Biochemist: The target is a PAS domain-containing protein from Alphaproteobacteria, possibly just one domain of it, and the design is an 80-residue minibinder. Where does it sit?

Target: MAYWDDLRGDREYPPPGEVDPNVIGDDWPNCAMLEIADPLADSRFHHVGAELLHGKQVPDEFRLRDCPQDTLLHYLTDYLSRTLDKGVPMSLGGEGKVVSGDLLYRSILLPLSSDGTQIDYVLGAANGRLVTGDDS

Starting binder: GKYIFEFKSQRAALIFLLIFLYAKSGDIEKYSDEIFEELSSLYKKGKLTIDDFYDYREVFKNEEGSEKILKKLDKFIEEN

The predicted pose of the binder on its target:
Amino acid sequence: MAYWDDLRGDREYPPPGEVDPNVIGDDWPNCAMLEIADPLADSRFHHVGAELLHGKQVPDEFRLRDCPQDTLLHYLTDYLSRTLDKGVPMSLGGEGKVVSGDLLYRSILLPLSSDGTQIDYVLGAANGRLVTGDDS
Amino acid sequence: GKYIFEFKSQRAALIFLLIFLYAKSGDIEKYSDEIFEELSSLYKKGKLTIDDFYDYREVFKNEEGSEKILKKLDKFIEEN
């Protein structure tokens, strides 16, 4: 838990190079790392955890425009533009449709910066559970 | 119902990411004591401020299973 205390705090964005999959551990499959481009649709995923994709196939050069609908990854990236405009970490949750039904999900987007000022990466994470056994 | 929350602190958001929102697969109720103990410890070490606890309270208000952690956060905020 103390690992992230050493990252830069309130006036700086943490560097993407200090994101360590081994420290994140069992949650890494729920994460995505996105390199921000202009236009935003050209942004490139450097990591997309399998838990975000629900078994859907993605291309080897996976860009934001290629994000499959009906996935946690879609819901995670749906507010990316707003996060970049605000320049602060944002969390979003709600209910969304996937192939197997309705998903109650939560997510977070964290802007990152290689130089400490300009956002050039975003680390995201999401999870969710299917609404099952509740017919209401 | 969608909801959205803006963190005021990068450190608070990173800690939330690592500890609670998805690492526990949405089982906040089960881990409420552990979550609060971690937050309290970081506060005592000077790594969190009381403003960060207001951010956590607001985020947990949007999560199912958060009654226990919210009561702990409310009490902590009142005492500090």

Structural biologist: Against the target's sheet and neighbouring helices and loops. A binder strand pairs with the target backbone at Ser91 and Gly93, and the first helix lies across the sheet. All structures and outcomes here are computed, with no binding measured. Each round is compared with the incumbent, the best design so far.

Biochemist: What does tyrosine in place of Phe16 do?

Structural biologist: It ranks higher and becomes the incumbent. On the first helix, phenylalanine grazes target Ile108; tyrosine also brushes Arg106, and binder Leu21 gains contact with target Cys31. The hydroxyl may suit this partly polar spot.

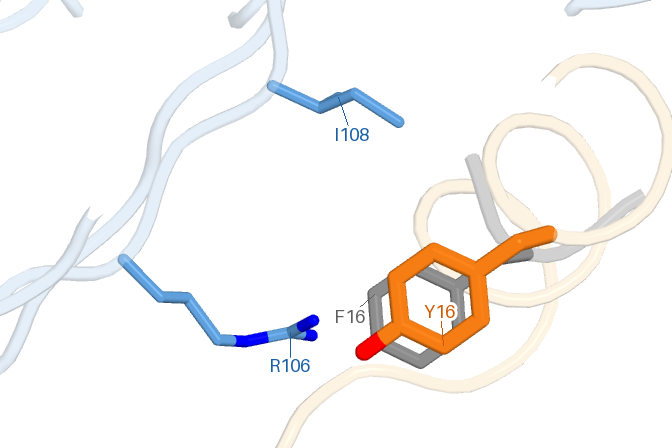
Tyrosine in place of Phe16 near target Arg106 and Ile108, with the old side chain gray, the new one orange and target residues blue. Throughout, dashed lines are the polar contacts of just the one model drawn; the text counts only contacts that most of the models share.

Biochemist: And histidine in place of Phe20, on the same helix?

Structural biologist: That is a poorer predicted binder. Phenylalanine covers target Arg106, Ser107 and Ala125 through Asn127, whereas histidine keeps only Arg106. A smaller, polar ring probably fits this flat patch less well.

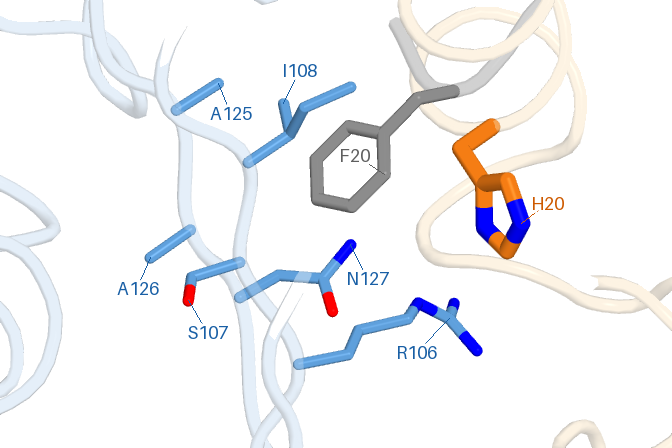
Histidine in place of Phe20, with target Arg106, Ser107, Ala125 and Ala126.

Biochemist: Valine in place of Glu34?

Structural biologist: The ranking hardly moves, so the incumbent stays. Neither side chain makes steady contact with the target from this second-helix position.

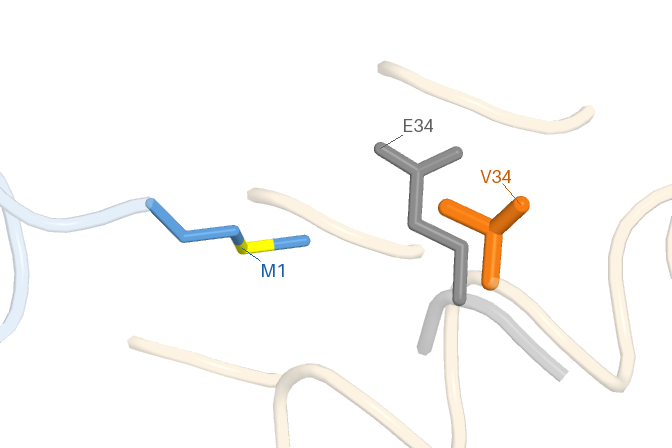
Valine in place of Glu34, with target Met1.

Biochemist: What about leucine in place of Phe5, glutamate in place of Arg11 and threonine in place of Phe20 together?

Structural biologist: The combination is predicted to be very damaging, with no reliable placement of the binder. In the incumbent, Phe5 pairs with target Ser91, Arg11 rests against target Arg8, and Phe20 covers the sheet. No single change can be blamed.

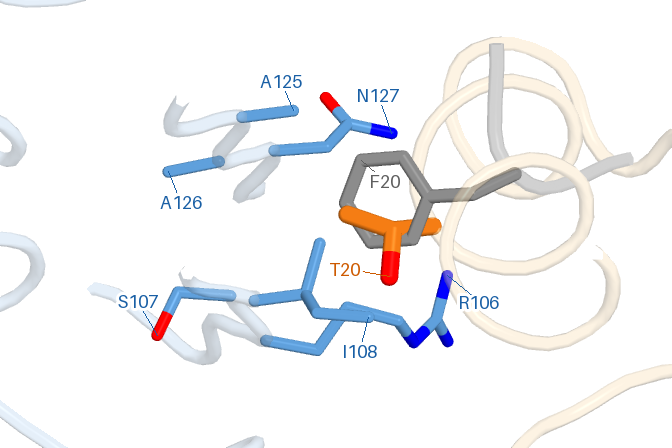
Threonine in place of Phe20, with target Arg106, Ser107, Ala125 and Ala126.

Biochemist: Proline in place of Lys24?

Structural biologist: It ranks far lower, and the binder's position becomes uncertain. This loop lysine forms a salt bridge with target Asp27. Proline removes the charge and restricts the backbone, and either could matter.

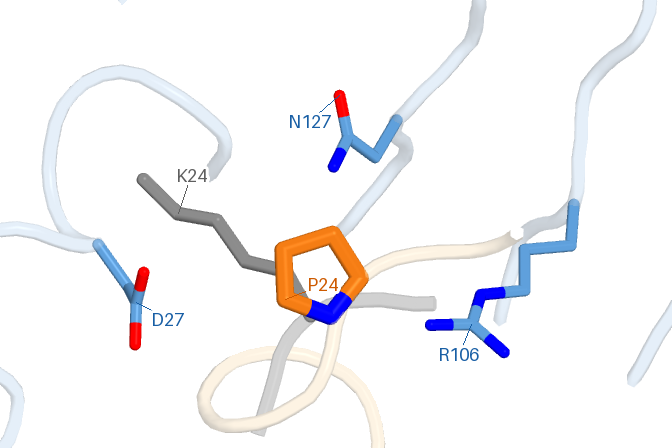
Proline in place of Lys24, with target Asp27, Arg106 and Asn127.

Biochemist: How does phenylalanine in place of Leu42 fare?

Structural biologist: It ranks lower. Leucine, on the second helix, skims target Asp5, while phenylalanine presses against Asp5 and Met1. However, binder Leu17 loses target Leu123 and the Lys24 salt bridge disappears, suggesting that the bulk unsettles the fit elsewhere.

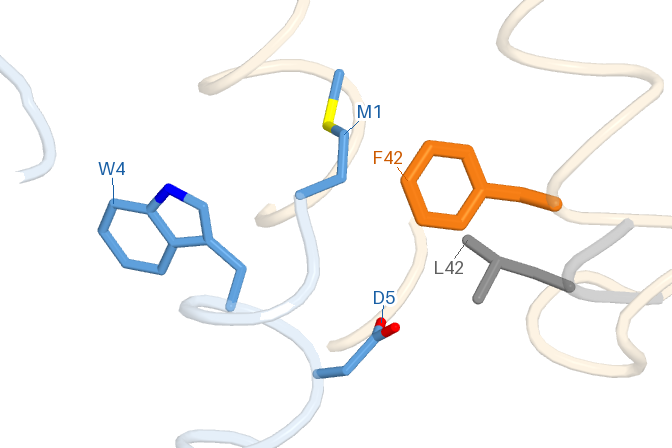
Phenylalanine in place of Leu42, with target Met1, Trp4 and Asp5.

Biochemist: Valine in place of Glu63?

Structural biologist: A much poorer predicted binder results, with no dependable docking arrangement. The loop glutamate lies against target Arg106 and pairs with its charge, which short, neutral valine cannot do.

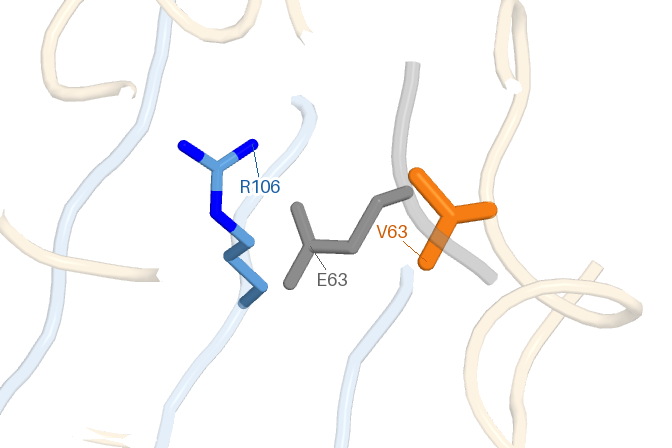
Valine in place of Glu63, with target Arg106.

Biochemist: Phenylalanine in place of Ser25?

Structural biologist: This is predicted to be advantageous and is carried forward. From the loop after the first helix, serine only grazes target Arg106. The ring reaches Leu104, Tyr105, Arg106, Asn127 and Arg129, plausibly covering surface that serine leaves bare.

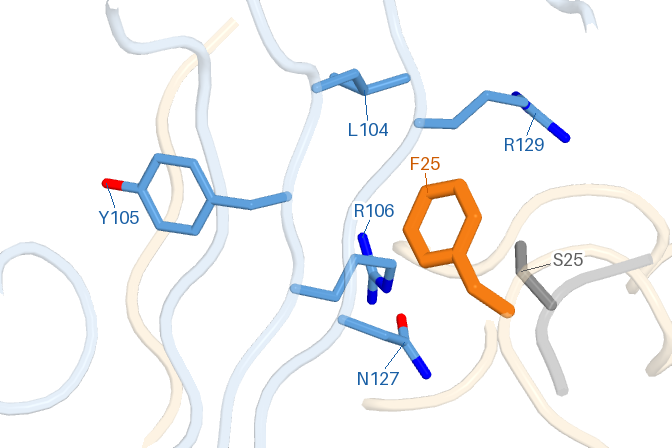
Phenylalanine in place of Ser25, with target Leu104, Tyr105, Arg106, Asn127 and Arg129.

Biochemist: And phenylalanine in place of Leu17?

Structural biologist: It ranks higher, giving a new incumbent. Leucine on the first helix meets target Ile108, Leu110 and Leu123. Phenylalanine keeps those and adds Gly124 and Ala125, whose small size probably leaves room for a ring in this hydrophobic patch.

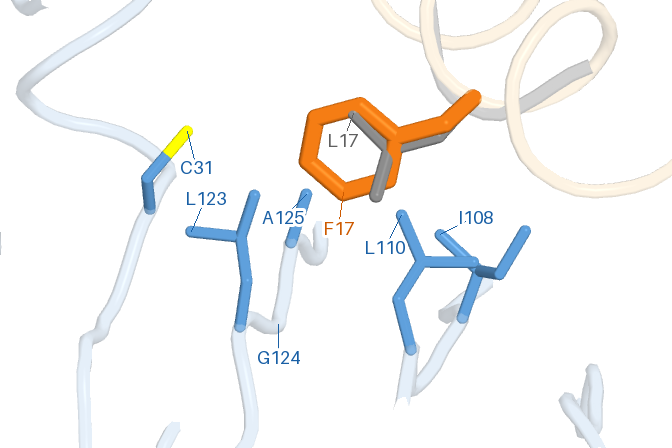
Phenylalanine in place of Leu17, with target Ile108, Leu110 and Leu123 through Ala125.

Biochemist: Tyrosine in place of Phe5?

Structural biologist: That makes a better predicted binder, and it is kept. Both residues form the same backbone hydrogen bond to target Ser91. Binder Tyr16 settles against target Ile108, but the contacts do not clearly explain the gain.

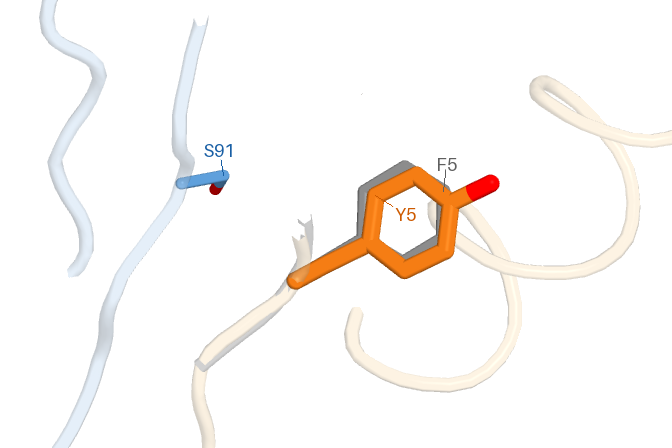
Tyrosine in place of Phe5, with target Ser91.

Biochemist: Methionine in place of Phe20?

Structural biologist: The design ranks far lower. Phe20 now contacts target Arg106 through Ile108, Ala125 and Ala126, with a backbone hydrogen bond to Arg106; methionine holds no stable contact. Taken with histidine, this suggests the patch needs a broad, nonpolar ring.

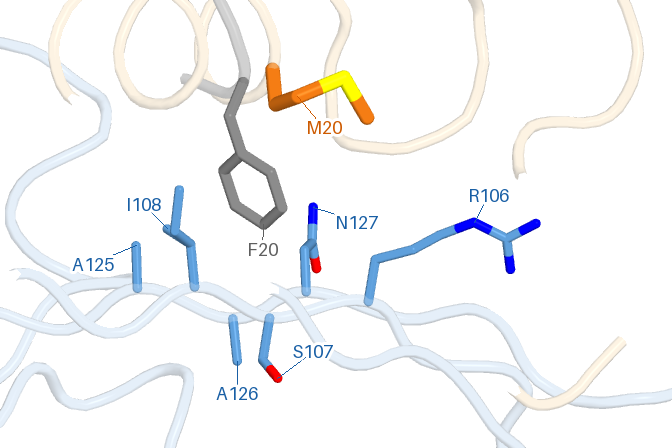
Methionine in place of Phe20, with target Arg106 through Ile108, Ala125 and Ala126.

Biochemist: Take phenylalanine in place of Tyr3, leucine in place of Ile15 and leucine in place of Phe17.

Structural biologist: Together they are predicted to be highly damaging. The binder shifts, and Leu17 retains only target Ile108 from the ring's broad footprint. Phe3 keeps the strand pairing but trades target Leu92 for Arg106, while position 15 moves from target Met1 to Trp4. Losing the ring at 17 may contribute, though the changes are not separated here.

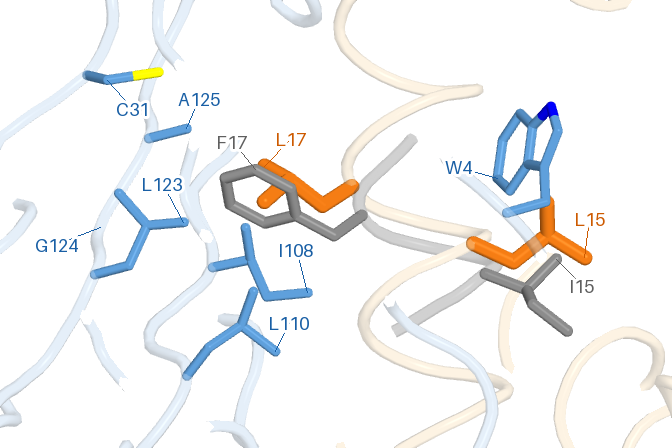
Leucines in place of Phe17 and Ile15, with target Trp4, Ile108, Leu110 and Leu123.

Biochemist: What of serine in place of Gly1, methionine in place of Gln10 and valine in place of Ile15?

Structural biologist: The set ranks higher and joins the incumbent. Glutamine on the first helix touches target Tyr13 and Pro89; methionine nestles among Pro14, Pro89 and Pro111, whose rings should suit a nonpolar chain. Ser1 brushes target Gly93 and Gly94 as glycine does, and Val15 has lighter contact with target Met1. The credit belongs to the set.

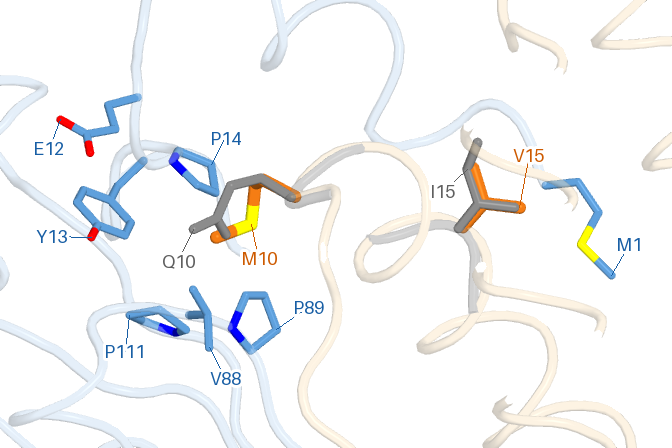
Methionine in place of Gln10 and valine in place of Ile15, with target Met1, Pro14, Pro89 and Pro111.

Biochemist: Alanine in place of Val15, arginine in place of Leu21 and isoleucine in place of Lys47?

Structural biologist: These give a far poorer predicted binder. Arg21 forms a salt bridge with target Asp27, but leucine's contact with Cys31 is lost, as is binder Lys24's bridge to Asp27. Ala15 leaves target Met1, and loop position 47 swaps target Asp5 for Arg8. Arginine may displace the lysine, but its effect is not isolated.

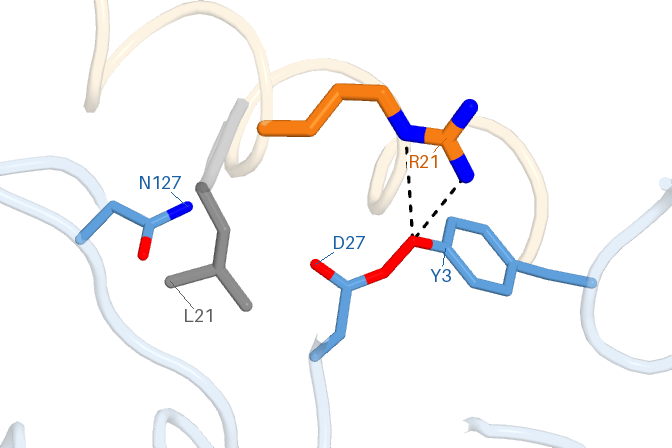
Arginine in place of Leu21, with target Tyr3, Asp27 and Asn127, and the old binder laid onto the new pose.

Biochemist: Alanine in place of Glu38?

Structural biologist: It is predicted to be tolerated, ranking about level, and is not adopted. Glutamate on the second helix touches target Met1 and alanine does not, so that contact seems dispensable.

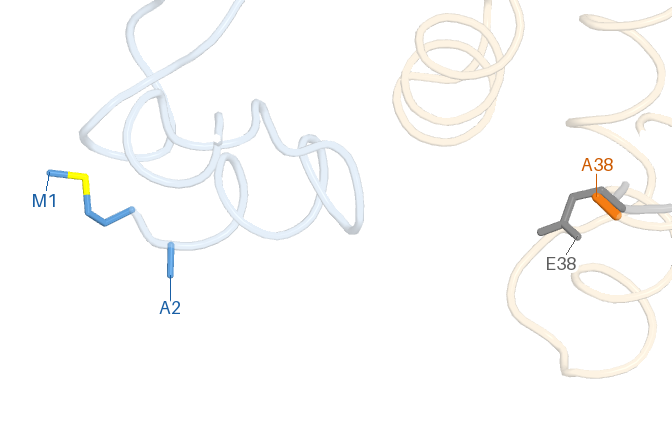
Alanine in place of Glu38, with target Met1 and Ala2.

Biochemist: Histidine in place of Tyr3?

Structural biologist: It ranks much lower. The backbone hydrogen bond to target Gly93 survives, but tyrosine's packing against Leu92 and Gly93 goes. Binder Phe17 and Phe20 also lose contacts, so the larger ring may help seat the whole interface.

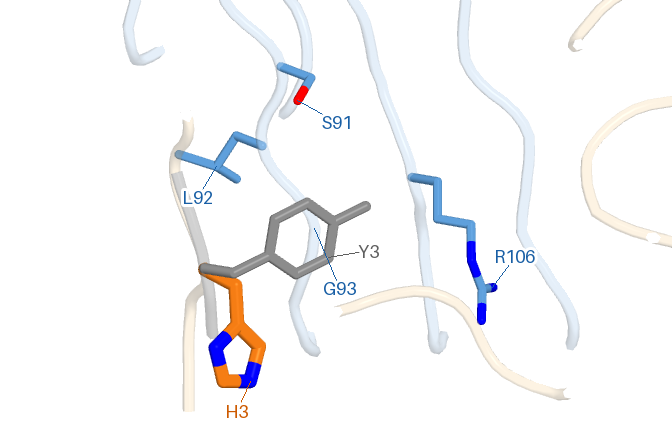
Histidine in place of Tyr3, with target Ser91, Leu92, Gly93 and Arg106.

Biochemist: Which design comes out best overall?

Structural biologist: The one carrying Ser1, Tyr5, Met10, Val15, Tyr16, Phe17 and Phe25. It ranks far above the start, with a confidently predicted interface.

Its sequence: SKYIYEFKSMRAALVYFLIFLYAKFGDIEKYSDEIFEELSSLYKKGKLTIDDFYDYREVFKNEEGSEKILKKLDKFIEEN

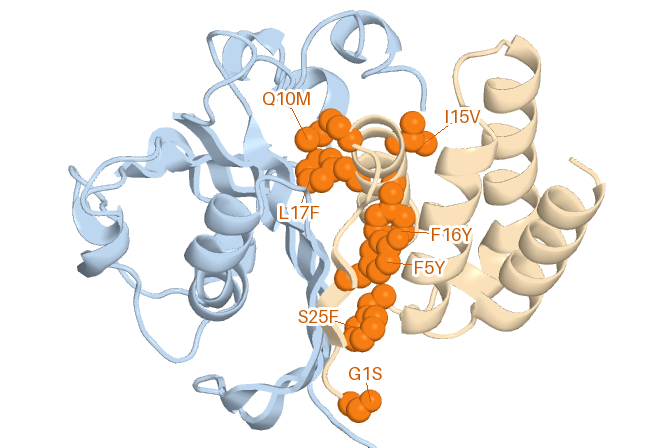
The final complex, with the target pale blue, the binder pale orange and side chains that differ from the start as orange spheres.

Biochemist: So what does this target want from a binder?

Structural biologist: The predictions favor backbone pairing with target Pro89, Ser91 and Gly93, with tyrosines at binder positions 3 and 5. They favor aromatic rings across the sheet: Tyr16 by target Ile108, Phe17 over Leu110 and Leu123, Phe20 over Ser107 and Ala125, and Phe25 by Leu104 and Arg129. Binder Met10 among the target's prolines is plausible, though never assessed alone. Around this core, keep binder Lys24 opposite target Asp27 and binder Glu63 opposite target Arg106.

Binder positions 34 and 38 look permissive. The predictions argue against histidine at 3, smaller or flexible side chains at 20, proline at 24, phenylalanine at 42 and removing the charge at 63.